# A nanobody on the surface of calcium and integrin-binding protein 1

The binder covers a largely helical surface of calcium and integrin-binding protein 1, where acidic side chains lie among hydrophobic ones. It is a nanobody, and its three binding loops are called CDR1, CDR2 and CDR3. Every structure and outcome here is computed by a structural model, so the effects are likely but experimentally unverified.

Target sequence: MGQKCSQFTEEELQDYQDLTYFTKKEVLQVHNKFKVLAPEKVGHNRNAKLPMNKVLQYPELRVNPFGDRICKIFSSSHDGDCTFEDFLDMMSVFCEAAPTAVKAEHAFRIFDFDGDDMLGVADLREVIDRLIGPHRLTDLEMAHLVQNILAEADLDDDGALSFAEFEHVVDKSPDFSSVFKIHL

Starting binder: QVQLQESGGGLVQAGGSLRLSCATSTHSFRLSNTAWFRQAPGKEREFVAVLAAIKGVTDYANSVKNRFTISRDNAKNTVYLQMNSLKPEDTAVYYCAAVRLLTGLRPAELYDNWGQGTQVTVSS

Computed backbone of the complex, before any changes:
Amino acid sequence: MGQKCSQFTEEELQDYQDLTYFTKKEVLQVHNKFKVLAPEKVGHNRNAKLPMNKVLQYPELRVNPFGDRICKIFSSSHDGDCTFEDFLDMMSVFCEAAPTAVKAEHAFRIFDFDGDDMLGVADLREVIDRLIGPHRLTDLEMAHLVQNILAEADLDDDGALSFAEFEHVVDKSPDFSSVFKIHL
Amino acid sequence: QVQLQESGGGLVQAGGSLRLSCATSTHSFRLSNTAWFRQAPGKEREFVAVLAAIKGVTDYANSVKNRFTISRDNAKNTVYLQMNSLKPEDTAVYYCAAVRLLTGLRPAELYDNWGQGTQVTVSS
């Protein structure tokens, strides 16, 4: 019978399946998507690390206003450069099968631009700026929008969202996740 | 059934060091996202450090950055927490926890396998 053309052993595929929200077939499909970004590199080296600008050529990341942040959060070298395992991890977290709590935890890290484990005014302004793209808000309109988000969500009234407060907002707003544009 | 076992806790003077170990016979730590949490009396359990499955990416609570190091020895199937420059506020019961995901996770509620805990006491 014909040999499978996989670069992975059955044991390796089982491990990836057990650690992600993908089947073995889906793991192979993700690998093919990664390989297309740099066929010469990935075809010769399963452990190839692609620079972020190559990873961002992946269509769903290219159109995502947070694509650079997604790459950096999942990058094992913290610079947005991704191995196959980094890419597989990001695809798994954002796939349909992944639980909302796992997605929310990653979204929180993506939006935490200053890395202080809170979503403050500056973080929320940056999120909104990226979501509206070329459509500019006045400083007053931006301040009002940020204050409305904080007034709805900031249960300790400390001027920033903790993860628990953020998760509560995401849970109460069925359209809120579509505003993030993290559909992979 | 809980199959994780912490060890290495004890009493240490401020500024000292201690290394905690987490071991199991039921699964491979290479294939587990493994984390340390701690709980001081009267406080909620808090995240300390995480080591992602396979990839080995680490993340730390701000209060312990540059003082604590999480690591894994795949040959011994053991995860360690090296704690340096210890302070009295590090006094707590330390727990290791695991979940079978490639991604490092910080919220405690996302972990489904926990140890019994080991006491660390830092005196002045």

Numbering runs sequentially along each chain and follows no antibody scheme. Substitutions are always in the binder, and each variant is compared with the baseline, the best design so far.

## CDR2 beside target Leu19

In the starting binder, Ile54 packs against target Leu19 and Thr58 grazes target His78. True or false: isoleucine 54 to asparagine, with threonine 58 to valine, strengthens binding.

Result: False; predicted binding gets much weaker. Asn54 only brushes target Leu19 and Glu85, Val58 makes no lasting contact, and binder Ala53 and Lys55 lose packing. A short, neutral asparagine may neither cover the leucine nor pair with nearby acids.

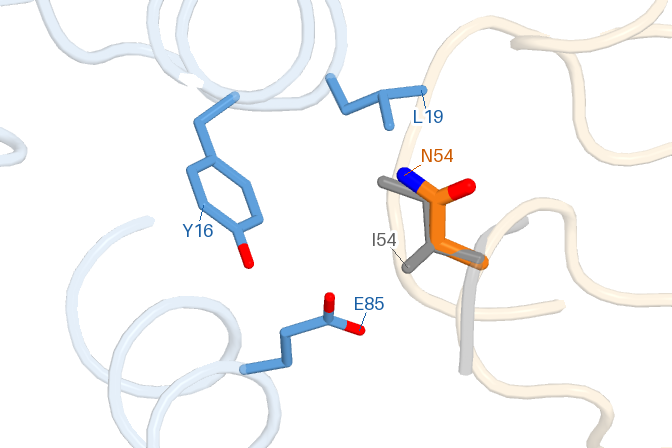
Isoleucine 54 to asparagine near target Tyr16, Leu19 and Glu85, with the old side chain gray, the new one orange and target residues blue. The close-ups each come from a single predicted structure, whose polar contacts are dashed; only those that persist from model to model count as bonds in the text.

## CDR3 and CDR1 along the helices

Binder Thr103 hydrogen-bonds to target Asp89 and rests on His106, while binder Leu110 grazes target Ala101. What happens to binding with threonine 103 to alanine and leucine 110 to lysine?

Result: Predicted binding deteriorates sharply, and the model cannot place the binder reliably. Either the missing hydroxyl or the added charge could be responsible.

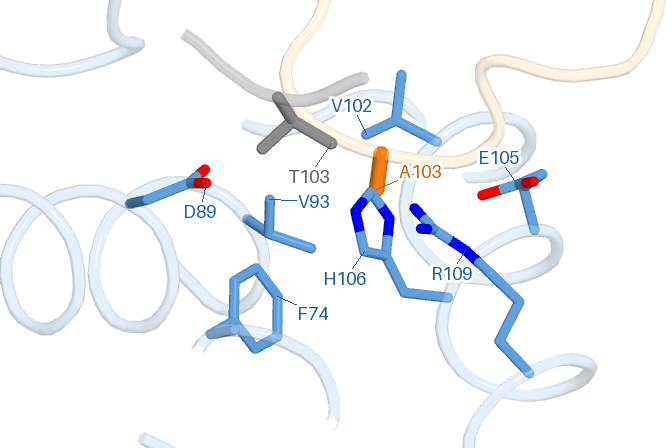
Threonine 103 to alanine, overlaid on the baseline pose, near target Asp89, Val93 and His106.

Binder Leu102 packs against target Leu19, Thr20 and Asp89, and its backbone hydrogen-bonds to that of Leu19. Its neighbour Thr103 holds target Asp89 and His106. Is leucine 102 to tryptophan, with threonine 103 to glycine, worth pursuing?

Result: No, it is predicted to bind far worse, with no dependable pose. Tryptophan may be too bulky, while glycine removes a hydroxyl and could loosen the loop.

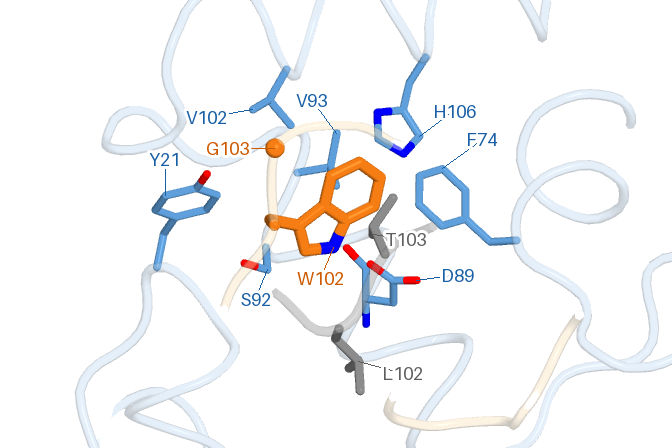
Leucine 102 to tryptophan and threonine 103 to glycine, overlaid on the baseline pose, near target Tyr21, Asp89 and His106.

Binder Arg30 forms a salt bridge with target Asp15, and binder Leu101 leans on target Tyr21. Suppose you are considering ordering arginine 30 to tyrosine with leucine 101 to isoleucine: does it bind better or worse than the baseline?

Result: Worse; predicted binding drops steeply and the pose is uncertain. Losing the charge pair is a plausible cause, though the two substitutions are not separated.

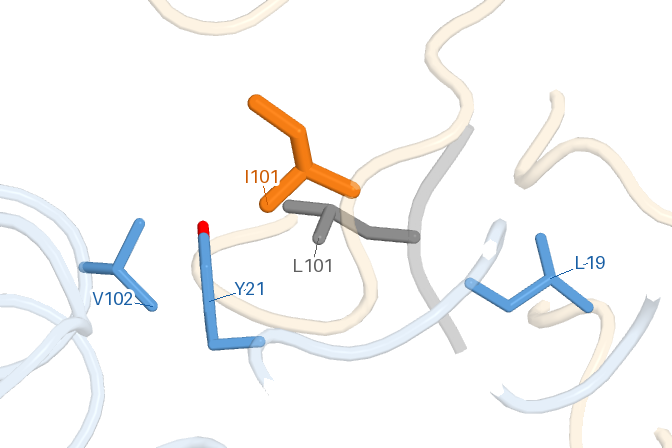
Leucine 101 to isoleucine, overlaid on the baseline pose, near target Leu19, Tyr21 and Val102.

Binder Leu101 rests on target Tyr21, and binder Leu110 just reaches target Ala101. True or false: leucine 101 to arginine, with leucine 110 to phenylalanine, would boost affinity.

Result: False; computed affinity goes far down. Phe110 packs against target Glu105, but Arg101 finds no stable partner and binder Ala53 leaves target Leu19. The tyrosine ring may prefer a compact hydrophobic neighbour.

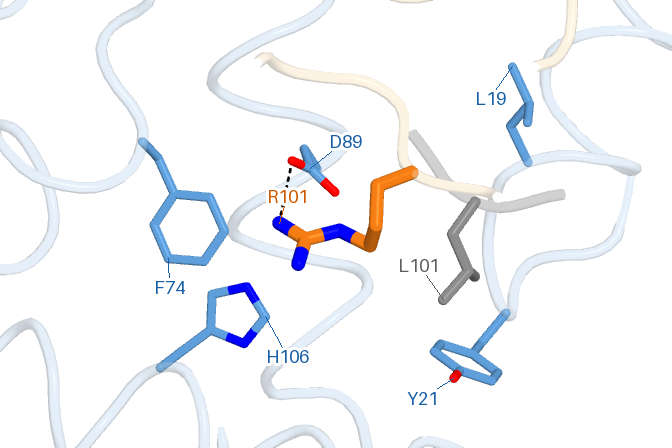
Leucine 101 to arginine near target Leu19, Tyr21 and Asp89.

Binder Leu102 sits against target Leu19, Thr20 and Asp89, and the backbone of binder Gly104 hydrogen-bonds to target Arg109. Does leucine 102 to serine, with glycine 104 to arginine, lose affinity?

Result: Yes, much of the predicted affinity is lost, and no trustworthy pose emerges. Serine offers little packing surface, and the new arginine might be repelled by target Arg109.

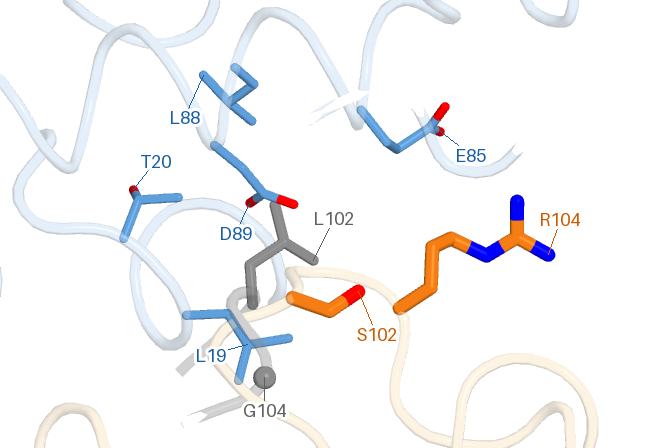
Leucine 102 to serine and glycine 104 to arginine, with target Leu19, Thr20, Leu88 and Asp89.

Binder Leu31 packs against target Asp15, and binder Leu101 against target Tyr21. True or false: leucine 31 to asparagine, with leucine 101 to glutamate, strengthens binding.

Result: False; modelled binding is much weaker and the binder's placement is unclear. Both substitutions give up hydrophobic surface, and glutamate brings negative charge toward an already acidic region.

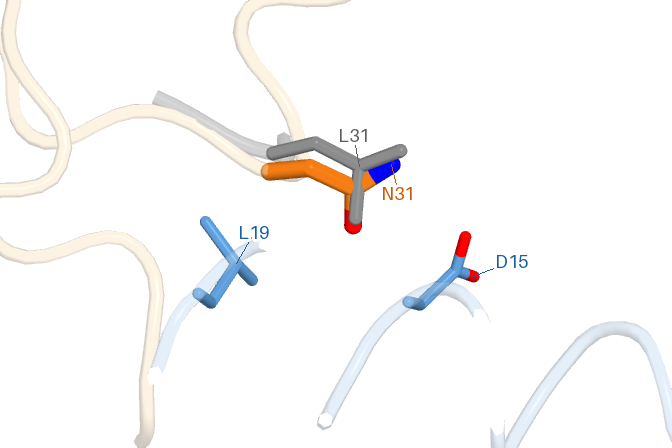
Leucine 31 to asparagine, overlaid on the baseline pose, near target Asp15 and Leu19.

## The loops around target Leu19 and Tyr21

Binder Ile54 covers target Leu19, while binder Leu101 meets target Tyr21. What happens to binding with isoleucine 54 to lysine and leucine 101 to isoleucine?

Result: Predicted binding improves, and both substitutions enter the baseline. Lys54 forms salt bridges with target Asp86 and Asp89, packs against Glu85 and hydrogen-bonds to the Phe74 backbone, partly taking over from binder Lys55. Ile101 stays on target Tyr21. A long, positive side chain plausibly suits this acidic patch, although isoleucine may share the credit.

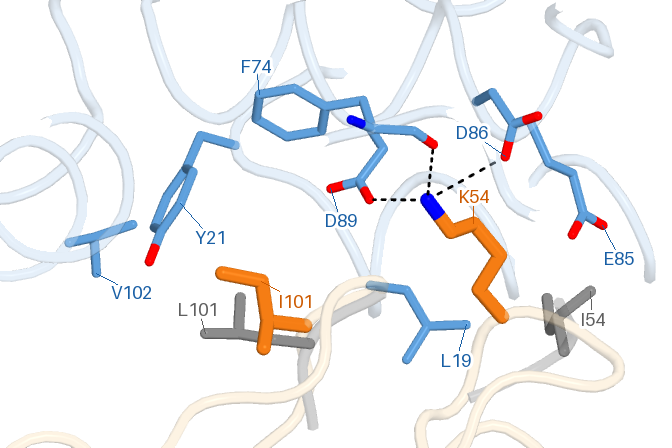
Isoleucine 54 to lysine and leucine 101 to isoleucine, with target Tyr21, Phe74, Glu85, Asp86 and Asp89.

Binder Ser32 has no lasting target contact, whereas binder Leu102 now touches target Leu88 as well as Leu19, Thr20 and Asp89. Is serine 32 to glutamine, with leucine 102 to histidine, worth pursuing?

Result: No, it is expected to bind far worse. The binder adopts another pose, with His102 hydrogen-bonded to target Glu85 and Gln32 still unengaged. A polar ring probably fits the leucine's site poorly.

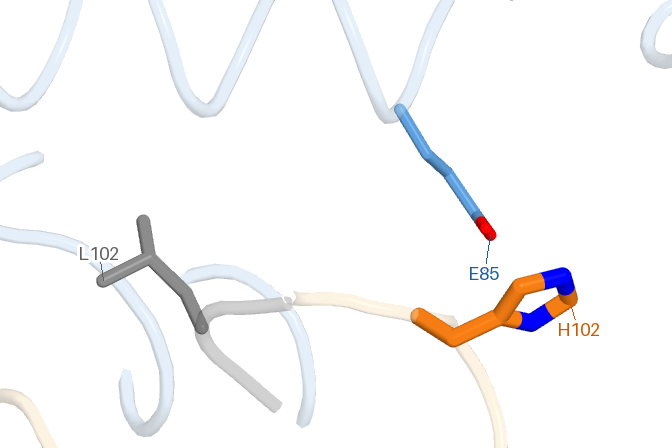
Leucine 102 to histidine near target Glu85, with the baseline superimposed on the variant.

Binder Leu31 rests on target Asp15, and binder Arg100 packs against target Asp18 and forms a salt bridge with it. If you order leucine 31 to methionine with arginine 100 to aspartate, should you expect better or worse binding?

Result: Worse; predicted binding falls heavily. The binder docks differently, with Met31 on target Val102, Glu105 and His106, and Asp100 paired with target Arg109. Reversing the charge opposite target Asp18 may destabilize the original arrangement.

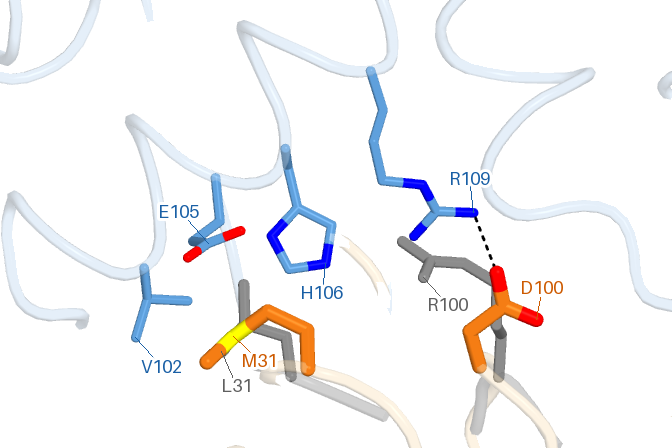
Leucine 31 to methionine and arginine 100 to aspartate near target Val102, Glu105, His106 and Arg109, with the baseline superimposed on the variant.

## CDR3 against the helix bearing target His106

In this baseline, binder Thr103 packs against and hydrogen-bonds to target His106, and binder Pro107 lies on target Glu105 and Phe163. True or false: threonine 103 to isoleucine, with proline 107 to glutamine, would boost affinity.

Result: False; modelled affinity goes sharply down, leaving no reliable pose. Isoleucine lacks the hydroxyl, and polar glutamine may be a poor partner for a phenylalanine ring.

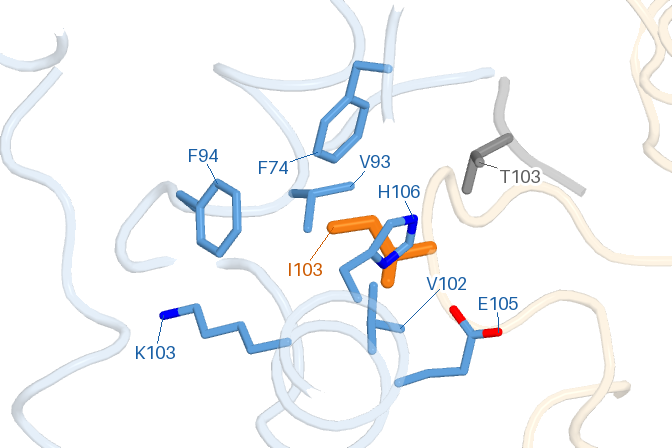
Threonine 103 to isoleucine, overlaid on the baseline pose, near target Phe74, Val93 and His106.

Binder Leu110 now packs against target Ala101 and Val102. Does leucine 110 to lysine, on its own, lose affinity?

Result: Yes, the predicted loss is large. The pose changes and Lys110 has no persistent contact, suggesting that this small hydrophobic patch disfavors a charge.

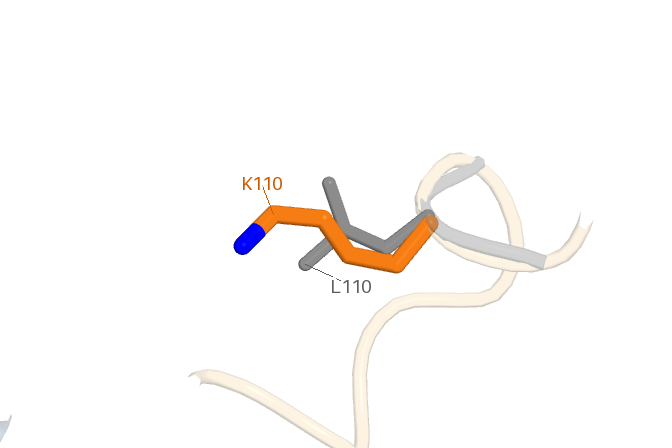
Leucine 110 to lysine, with the baseline superimposed on the variant and no target residue near enough to draw.

Consider the same leucine, resting on target Ala101 and Val102. True or false: leucine 110 to asparagine strengthens binding.

Result: False; computed binding is much weaker. Again the binder moves and the new side chain holds nothing. Since a neutral polar residue fares like lysine, the likelier common cause is the loss of leucine's hydrophobic fit.

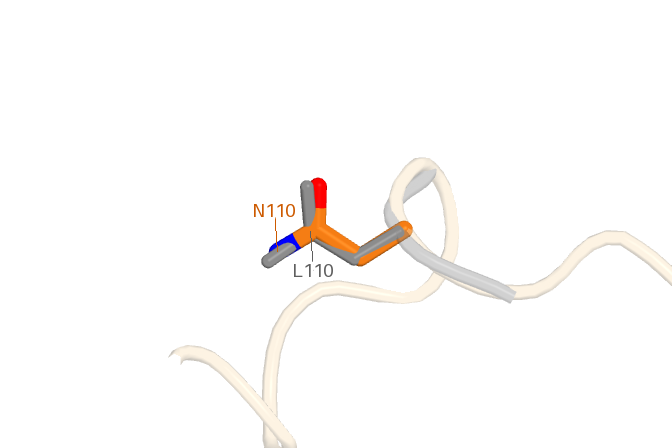
Leucine 110 to asparagine, with the baseline superimposed on the variant and no target residue within drawing range.

Binder Thr103 both touches and hydrogen-bonds to target His106. What happens to binding with threonine 103 to leucine alone?

Result: Predicted binding deteriorates greatly. Leu103 packs against target Phe74, Asp89 and His106, but the hydrogen bond is gone. Extra packing apparently cannot replace a small hydroxyl-bearing side chain, which also fits the alanine, glycine and isoleucine variants.

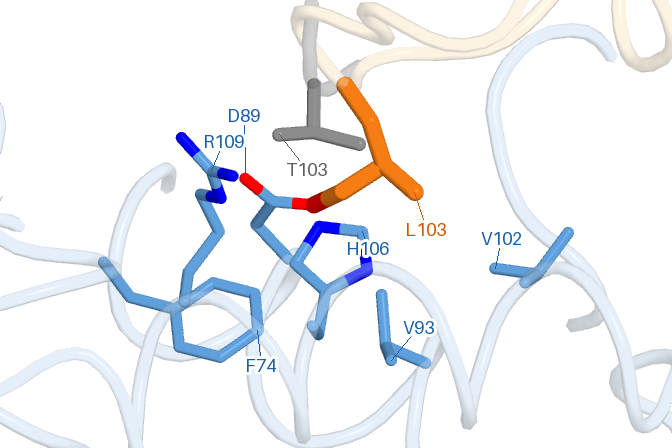
Threonine 103 to leucine among target Phe74, Asp89, Val93 and His106.

## Across the loops, from target Tyr21 to Phe163

Binder Ser32 makes no regular target contact, and binder Ile101 packs against target Tyr21. Is serine 32 to threonine, with isoleucine 101 to leucine, worth pursuing?

Result: No, it is predicted to bind worse. Thr32 remains unengaged and Leu101 still meets target Tyr21, so the contacts do not explain the decline.

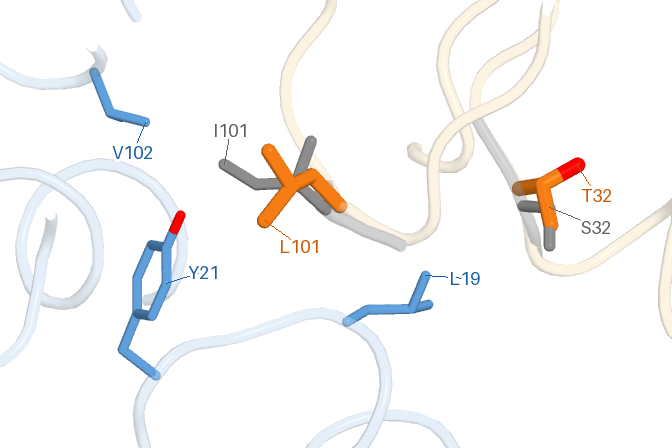
Isoleucine 101 to leucine and serine 32 to threonine, with target Leu19, Tyr21 and Val102.

Binder Lys54 engages target Phe74, Glu85, Asp86 and Asp89, while binder Arg100 pairs with target Asp18. Before ordering lysine 54 to arginine with arginine 100 to glutamate, would you expect better or worse binding?

Result: Worse; modelled binding drops a long way and the pose shifts. Arg54 keeps the bridge to target Asp89 but moves onto Tyr21, and Glu100 only skims target His78 and Arg109. Binder Ala53 and Leu110 also lose packing. As with aspartate, an acid at position 100 may be repelled by target Asp18, though Arg54 could contribute.

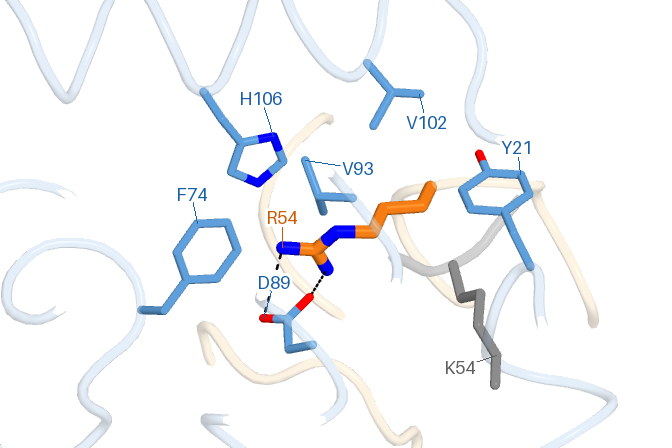
Lysine 54 to arginine near target Tyr21, Phe74 and Asp89, with the baseline superimposed on the variant.

Binder Val57 rests on target Ser76, and binder Pro107 on target Glu105 and Phe163. True or false: valine 57 to serine, with proline 107 to leucine, would boost affinity.

Result: True, predicted affinity goes up, and both substitutions join the baseline. Each new residue keeps the old packing, and Leu107 adds a backbone hydrogen bond to target Glu105. Binder Lys54 trades its bonds to target Phe74 and Asp86 for a salt bridge with Glu85 and packing on Tyr16 and Leu19, which binder Ala53 releases. Leucine may help by staying hydrophobic while supplying the backbone NH that proline lacks, but its effect is not isolated.

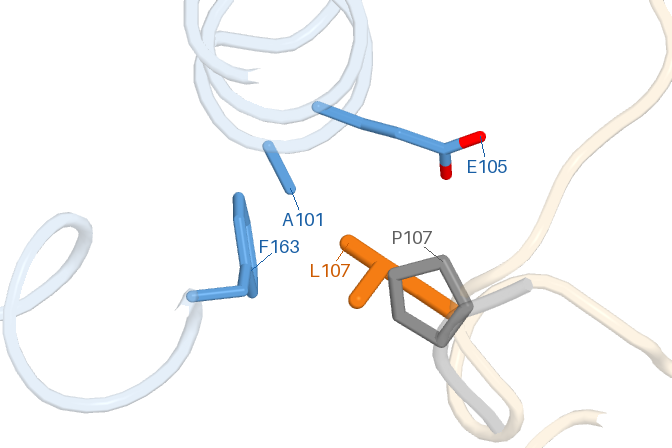
Proline 107 to leucine near target Ala101, Glu105 and Phe163.

The backbone of binder Gly104 hydrogen-bonds to target Arg109. Does glycine 104 to leucine lose affinity?

Result: No, it gains predicted affinity and becomes the baseline. Leu104 gives up that hydrogen bond and only brushes target Glu105 and His106, so its contacts do not account for the gain. Replacing a flexible glycine might steady the loop.

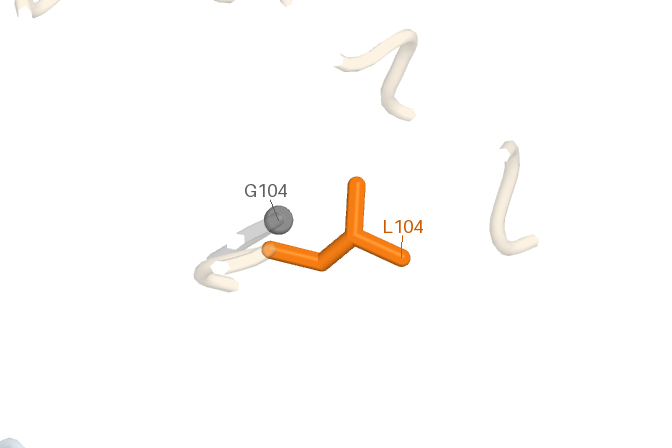
Glycine 104 to leucine, with no target residue close enough to draw.

## The whole interface

The best design carries isoleucine 54 to lysine, valine 57 to serine, leucine 101 to isoleucine, glycine 104 to leucine and proline 107 to leucine. It is predicted to bind far better than the starting binder, with a confidently modelled interface.

Final binder: QVQLQESGGGLVQAGGSLRLSCATSTHSFRLSNTAWFRQAPGKEREFVAVLAAKKGSTDYANSVKNRFTISRDNAKNTVYLQMNSLKPEDTAVYYCAAVRILTLLRLAELYDNWGQGTQVTVSS

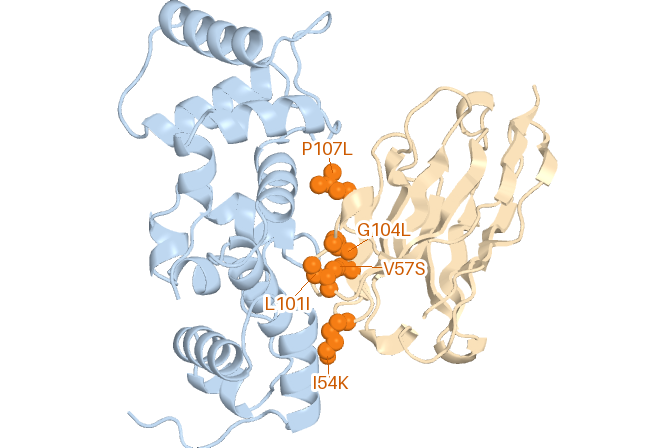
The final complex, with the target pale blue, the binder pale orange and side chains that differ from the start as orange spheres.

The predictions favor positive binder side chains opposite the target's acids: Arg30 at Glu11 and Asp15, Arg100 at Asp18, Lys54 at Glu85, Lys55 at Asp86 and Asp89, and Arg106 at Asp117. They also favor aliphatic binder side chains for packing: Leu31 and Leu102 around target Leu19, Ile101 on Tyr21, Leu107 on Phe163 and Leu110 on Val102. Between these, binder position 103 is best served by threonine, hydrogen-bonded to target Asp89 and His106, while position 104 does better with leucine than glycine.

The clearest changes to avoid are lysine or asparagine at binder position 110 and leucine at 103, each tested alone. Paired substitutions argue, less certainly, against acids at position 100, charges at 101, losing the arginine at 30, and polar or bulky replacements for Leu102.